Target: DksA C4-type domain-containing protein, from bacteria.

Target sequence: MRLELQAELFSRYPNVFRKPGKRRITFEIMDCAEEIVRDDTAPIDERGIECGDGWFAIIDRLSCACENEIELLISRGVDKTLWPRVAQIKEKLCGLRFYVNGQISDQLRSQILQAVDDEGESYRTCELCGAAGRLREGSWLRTYCDNCDAEFVANRRHSAH

Starting minibinder sequence: DLRELLKGADASKLSKEEKKQLYEELVAAAKEIYGGDEEIVDSIKLFAVAVIKGGEEARREYASDYITEQVLELAEENPEFRERLAAFLQRFQ

Folding the sequences together gives this model.
């Protein structure tokens, strides 16, 4: 995704796209305590949003839903370590992946699935331009509209080596 | 399907000793396959703990949607790990 569009999403939704923090996780297995100290640094922090611009509207809606949930958690005094945080947004196998750390409601999880599931909105939306799209078969599997697919095919033939 | 095995997982039928053995077996497999990547091994540990403790709150505390999807993607990309993860999850059915 273009850096300008990513910056807009990060500016609109500063809590769900917040900087990573250190997290200490302790657990017990058979009376043995284990501790994991983990930096919450994730692909979103190092690589940003790893898909085309055409899924901007989908990502904007999901990010907004996450931020609205965080606003409710803030009003209830819930600890910041429990708030949703985007870890990774990417294209994989022609569809959108939208992965979140922290607590998300069943309603928010359902909204995410409506976008990312095999029959979800991302599989019907051109990754490049956001128009109605469909799975394009070939050596490079993607979800494109007719125009973007034709342009992609033309560019590959020109650059074939 | 690993997602169906995960959805159906129920730790209440397992003893404390069985839970420890299953944890150690999956973690040993993770170290054998991914031992050069501490982040991956830690993600598999957190996933295993979430399944062993069970319930939505345990999964949210230890294996967020990102951790869960990372582990499932590792199994999708590596047939040996897929086999080990399937064997682990089968014990909770």
């Amino acid at each position: 995704m273009r850096l300008e569009l990513q910056a807009e999403l990060f500016s609109r939704y500063p809590n769900v796209f917040r900087k990573p923090g250190k997290r200490r996780i302790t657990f017990e297995i058979m009376d043995c305590a284990e501790e994991i100290v983990r930096d919450d640094t994730a692909p979103i922090d190092e690589r940003g949003i790893e898909c085309g611009d055409g899924w901007f509207a989908i990502i904007d809606r999901l990010s907004c839903a996450c931020e609205n949930e965080i606003e409710l958690l803030i009003s209830r005094g819930v600890d910041k370590t429990l708030w949703p945080r985007v870890a990774q947004i990417k294209e994989k196998l022609c569809g959108l992946r939208f992965y979140v750390n922290g607590q998300i409601s069943d309603q928010l999880r359902s909204q995410i699935l409506q976008a990312v599931d095999d029959e979800g909105e991302s599989y019907r939306t051109c990754e490049l331009c956001g128009a109605a799209g469909r799975l394009r078969e070939g050596s490079w599997l993607r979800t494109y509209c007719d125009n973007c697919d034709a342009e992609f095919v033309a560019n590959r033939r020109h650059s074939a080596h | 399907d690993l997602r169906e095995l995960l959805k159906g997982a129920d730790a209440s039928k397992l003893s404390k000793e069985e839970k420890k053995q299953l944890y150690e077996e999956l973690v040993a497999a993770a170290k054998e396959i991914y031992g050069g990547d501490e982040e991956i091994v830690d993600s598999i540990k957190l996933f295993a703990v979430a399944v062993i403790k069970g319930g939505e709150e345990a999964r949210r505390e230890y294996a967020s949607d990102y951790i869960t999807e990372q582990v499932l993607e590792l199994a999708e990309e590596n047939p040996e790990f897929r086999e080990r993860l399937a064997a682990f999850l089968q014990r909770f059915q």

All structures and outcomes described here were predicted by computation, and none was measured.

## Mutant 1: positions 73 and 76

Benchmarked against the starting design, Glu73Gln + Glu76Tyr ranked lower for predicted binding. Both binder glutamates had formed salt bridges with target Lys92, and Glu73 also with Lys90. The mutant could not be placed confidently on the target, plausibly because neutral side chains cannot offset those lysines' charge.

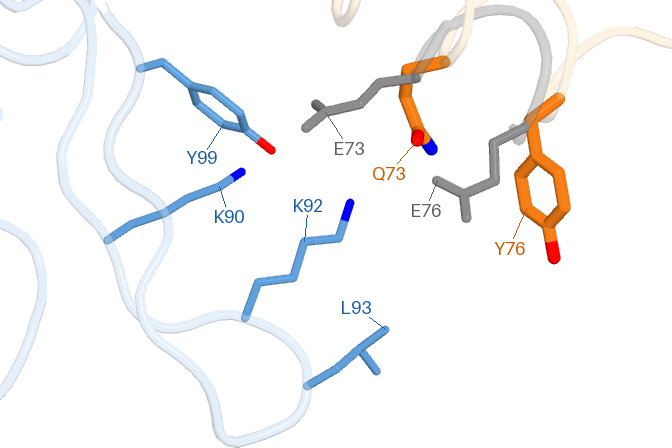
Glu73Gln + Glu76Tyr near target Lys90, Lys92 and Tyr99, with old side chains gray, new ones orange and target residues blue. Dashes in these pictures mark polar contacts in a single prediction; the text counts only contacts that most of the models share.

## Mutant 2: positions 46 and 60

The predicted outcome for Leu46Lys + Arg60His was a large loss, with no reliable binding arrangement. Leu46 had rested against target Ile25, Phe27 and Ile36, while Arg60 had paired with target Asp106. Lysine may have brought unwelcome charge to that greasy patch, and the shorter, mostly neutral histidine was a poor candidate for a salt bridge.

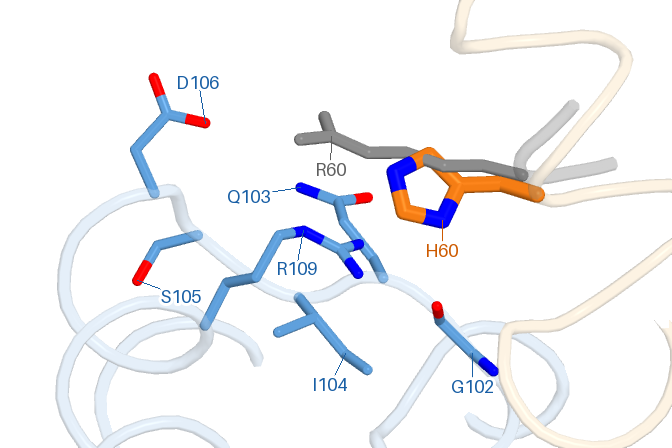
Arg60His near target Gln103, Asp106 and Arg109.

## Mutant 3: positions 46 and 66

With Leu46Val + Tyr66Ala, modelled binding came out far weaker, and the binder's placement was uncertain. Tyr66 had nestled among target Pro43, Ala87, Gln88, Tyr99 and Asn101. Shrinking both side chains probably left gaps at the interface.

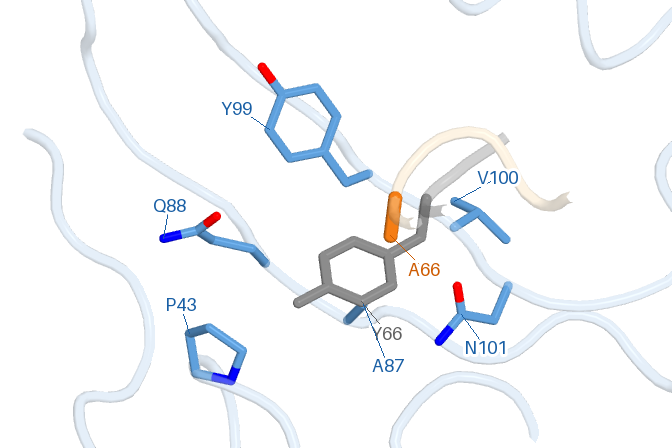
Tyr66Ala near target Pro43, Ala87, Gln88 and Tyr99.

## Mutant 4: positions 16, 46 and 61

Here Lys16Glu + Leu46Gln + Glu61Lys raised predicted binding greatly, and the mutant became the working design. Gln46 gave up leucine's contacts with target Phe27 and Ile36, but kept Ile25 and hydrogen-bonded to Arg38, which also gained a bond to the backbone of binder Glu39. A neutral amide may suit this border between greasy and charged surface. Position 16 still touched target Met30 and position 61 still made no steady contact, though credit belonged to the changes jointly.

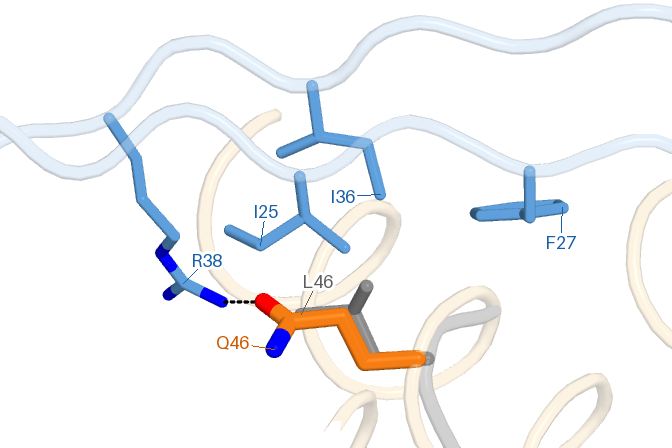
Leu46Gln near target Ile25, Phe27, Ile36 and Arg38.

## Mutant 5: positions 17, 20 and 62

For Glu17Asp + Lys20Ala + Tyr62His, the interface was predicted to bind far worse than the working design's. Ala20 touched target Met30 but lacked lysine's salt bridge to Asp31. Asp17 only grazed Met30, and His62 lost tyrosine's contact with target Phe27, as did binder Tyr23. The shorter side chains apparently loosened the grip on this region.

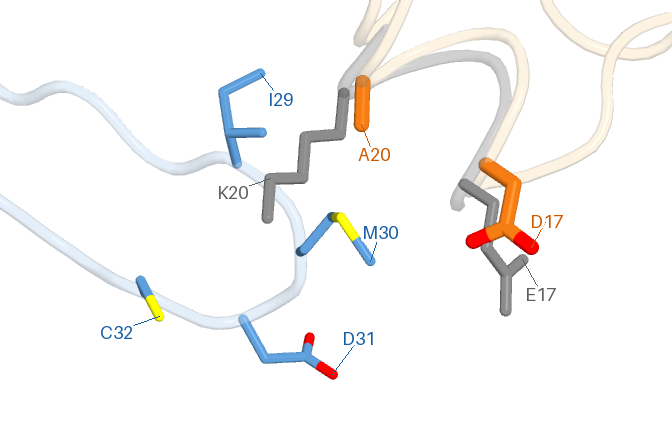
Lys20Ala + Glu17Asp near target Ile29, Met30 and Asp31.

## Mutant 6: positions 1, 16 and 46

Introducing Asp1Glu + Glu16Lys + Gln46Leu decreased predicted affinity. Leu46 recovered target Phe27 and Ile36, but hydrogen bonds from binder positions 39, 43 and 46 to target Arg38 vanished, as did the bridge from binder Lys20 to target Asp31. A new bridge from binder Asp42 to Arg38 seemingly did not compensate. Position 1 stayed clear of the target, and position 16 stayed on Met30.

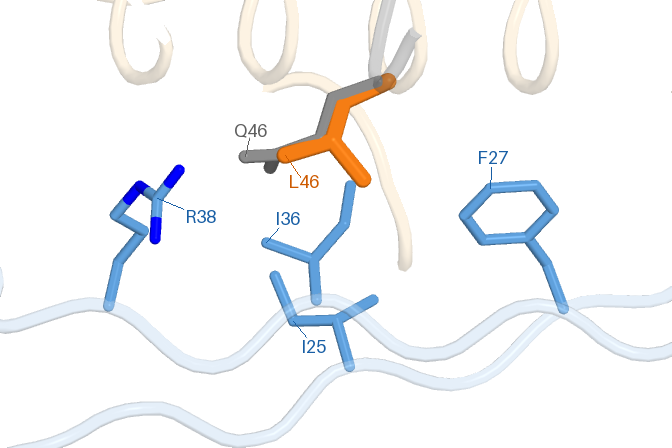
Gln46Leu near target Ile25, Phe27, Ile36 and Arg38.

## Mutant 7: positions 46 and 73

Compared with the working design, Gln46Leu + Glu73Asp ranked lower for computed binding. Asp73 kept the bridges to target Lys90 and Lys92 and added a hydrogen bond to Tyr99. Leu46 gained target Ile36 but could not hydrogen-bond to Arg38, making it the likelier cause.

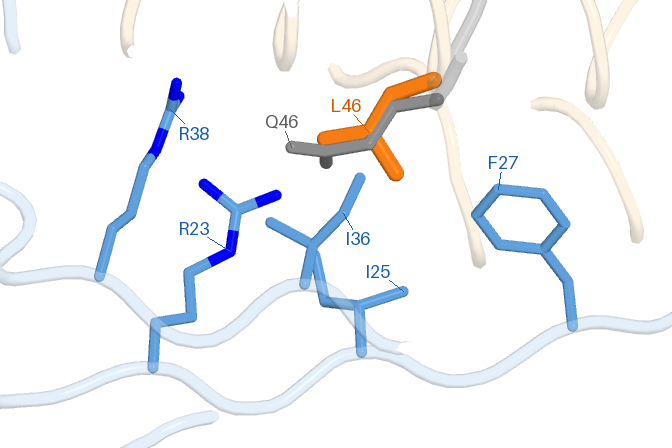
Gln46Leu near target Ile25, Ile36 and Arg38.

## Mutant 8: positions 46 and 49

The predicted result for Gln46Met + Val49Tyr was a loss. Met46 lay against target Ile25 and Arg38 without glutamine's hydrogen bond. Tyr49 kept valine's contacts with target Phe27 and Ile29 and bonded to the Glu28 backbone, but binder Lys53 lost its own bond there, so the added bulk may have bought little.

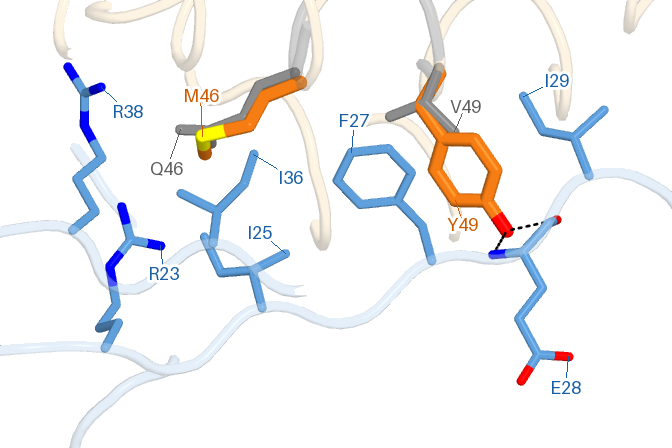
Gln46Met + Val49Tyr near target Ile25, Phe27, Glu28 and Arg38.

## Mutant 9: positions 60, 65 and 66

With Arg60Glu + Asp65Asn + Tyr66His, predicted binding came out far weaker, and no trustworthy complex emerged. Arg60 had paired with target Asp106, and Asp65 with target Arg109. Reversing one charge and erasing the other probably spoiled that match, while histidine offered less surface than tyrosine to target Pro43, Ala87 and Tyr99.

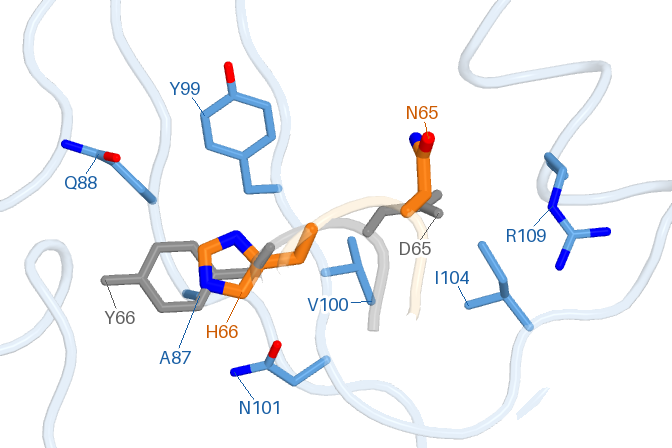
Tyr66His + Asp65Asn near target Ala87, Tyr99, Asn101 and Arg109.

## Mutant 10: positions 42 and 43

Here Asp42Asn + Ser43Glu lowered expected binding. Asn42 still touched target Ile36, and Glu43 replaced serine's hydrogen bond to target Arg38 with a salt bridge. However, binder Glu39 lost its backbone bond to Arg38, suggesting that the longer side chain disturbed the arginine's fit.

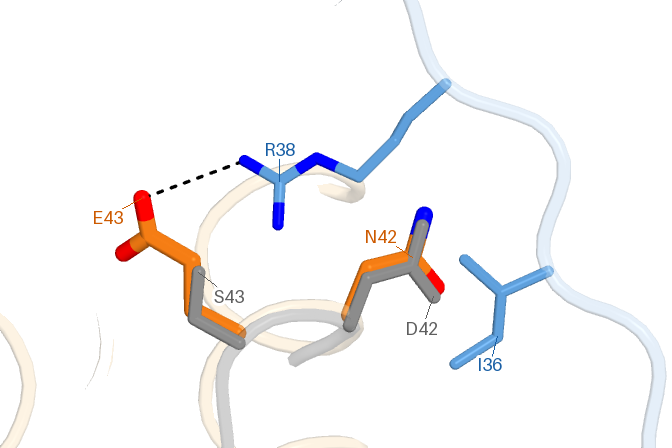
Asp42Asn + Ser43Glu near target Ile36 and Arg38.

## Mutant 11: positions 17 and 69

For Glu17Arg + Glu69Ala, the modelled interface bound better, and this became the working design. Arg17 only brushed target Met30, where glutamate had made firmer contact, while Ala69 stayed against target Tyr99. Binder Tyr66 gained contact with target Ala42 and a backbone-to-backbone hydrogen bond with Val100. The small alanine may have let the helix settle closer, although neither change was tested alone.

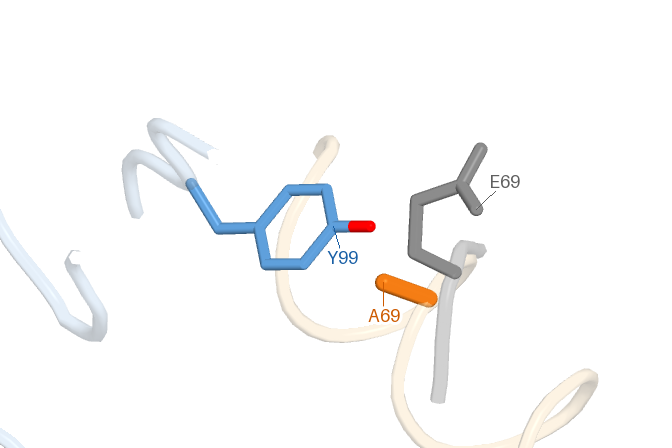
Glu69Ala beside target Tyr99.

## Mutant 12: positions 3, 45 and 70

Introducing Arg3Lys + Lys45Arg + Gln70Glu sharply decreased predicted affinity. Arg45 preserved lysine's bridge to target Glu34 and contact with Ile36, and positions 3 and 70 lost only marginal contacts. These local effects did not explain the drop. Elsewhere, binder Val49 and Ile52 left target Ile29, and binder Tyr66 lost its backbone bond to Val100.

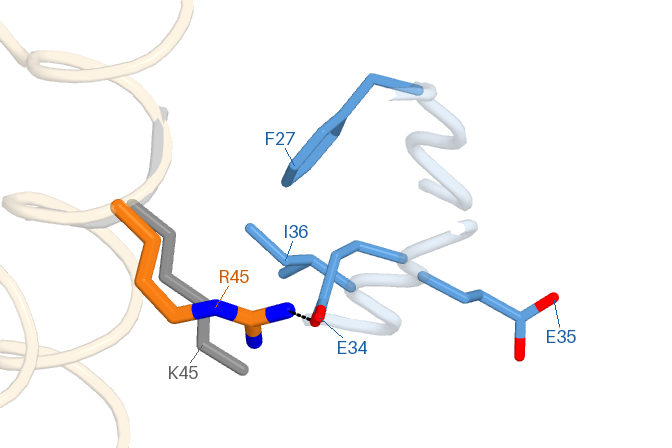
Lys45Arg near target Phe27, Glu34 and Ile36.

## Mutant 13: positions 20 and 49

Set against the working design, Lys20Leu + Val49Pro ranked far lower for predicted binding. Leu20 touched target Ile29 and Met30 but forfeited the bridge to Asp31. Pro49 traded target Phe27 and Ile29 for Glu28, and binder Tyr23 let go of Phe27 and Glu34. Proline, lacking a backbone amide hydrogen, may have distorted its helix.

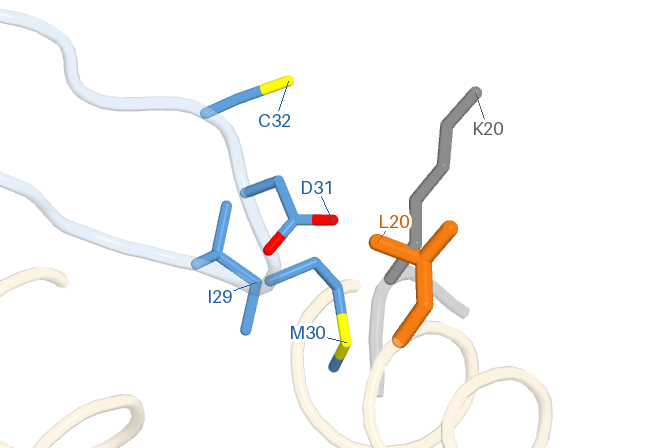
Lys20Leu near target Ile29, Met30 and Asp31.

## Mutant 14: positions 46, 65 and 76

The computed outcome for Gln46Val + Asp65Glu + Glu76Arg was a heavy loss. Val46 scarcely reached target Ile25 and lost the bond to Arg38. Glu65 kept aspartate's charge yet left target Arg109 for Tyr99, suggesting that length mattered too. Arg76, now charged like target Lys92, lost that bridge.

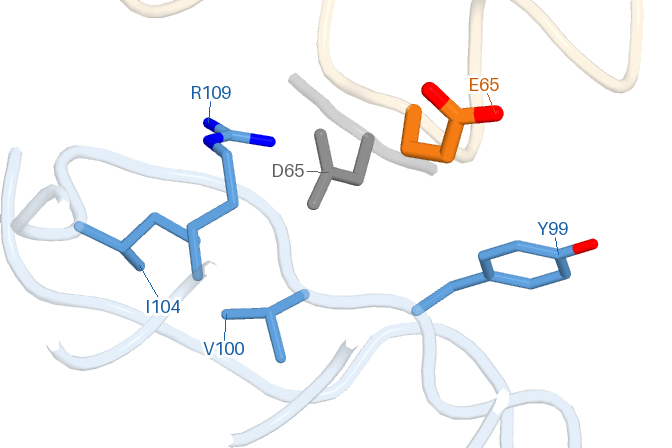
Asp65Glu near target Tyr99 and Arg109.

## Mutant 15: positions 49 and 64

With Val49Met + Ser64Tyr, predicted binding came out far weaker. Met49 kept target Phe27 but exchanged Ile29 for Glu34 and Ile36. Tyr64 hydrogen-bonded to target Arg23 instead of Asn101. Binder Tyr23 and Ile52 also left Ile29, and binder Arg60 lost its bridge to Asp106, so the larger side chains probably shifted the whole binder.

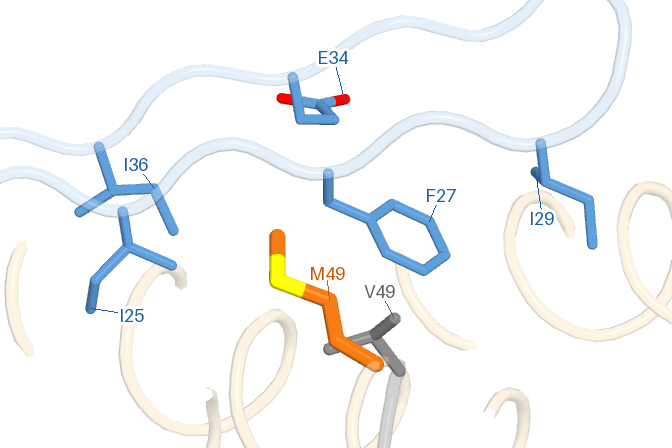
Val49Met near target Phe27, Ile29, Glu34 and Ile36.

## The final design

Mutant 11 was best overall, carrying Lys16Glu + Glu17Arg + Leu46Gln + Glu61Lys + Glu69Ala. Its interface was modelled confidently, and it was predicted to bind far better than the starting design.

Final sequence: DLRELLKGADASKLSEREKKQLYEELVAAAKEIYGGDEEIVDSIKQFAVAVIKGGEEARRKYASDYITAQVLELAEENPEFRERLAAFLQRFQ

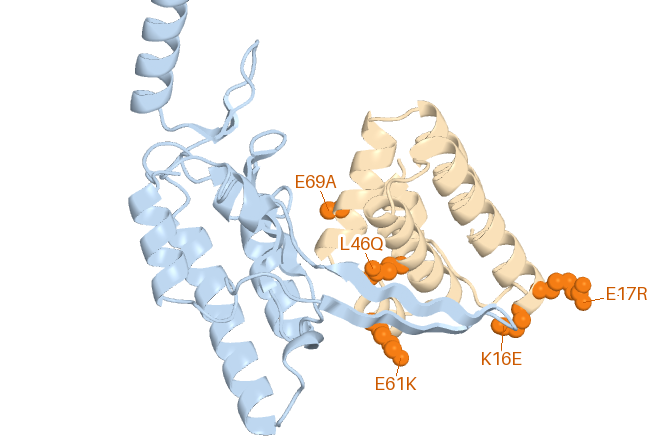
The final complex, with the target pale blue, the binder pale orange and side chains differing from the start as orange spheres.

## What this target wants

The predictions favored covering target Ile25, Phe27 and Ile29 with binder Tyr23, Tyr62 and a compact Val49. Alongside, they preferred glutamine at 46 and serine at 43, hydrogen-bonding to target Arg38. They also favored a large aromatic Tyr66 against target Pro43, Ala87 and Tyr99, flanked by small Ser64 and Ala69.

Around these patches, the preferred designs matched charges: binder Lys20, Lys45 and Arg60 faced target Asp31, Glu34 and Asp106, binder Asp65 faced Arg109, and acids at 73 and 76 faced the Lys90 and Lys92 patch.

The predictions argued against breaking those pairs, shrinking Tyr62 or Tyr66, enlarging positions 43, 49 or 64, placing proline at 49, or making position 46 hydrophobic or positive. Because every mutant combined changes, each preference remained an inference.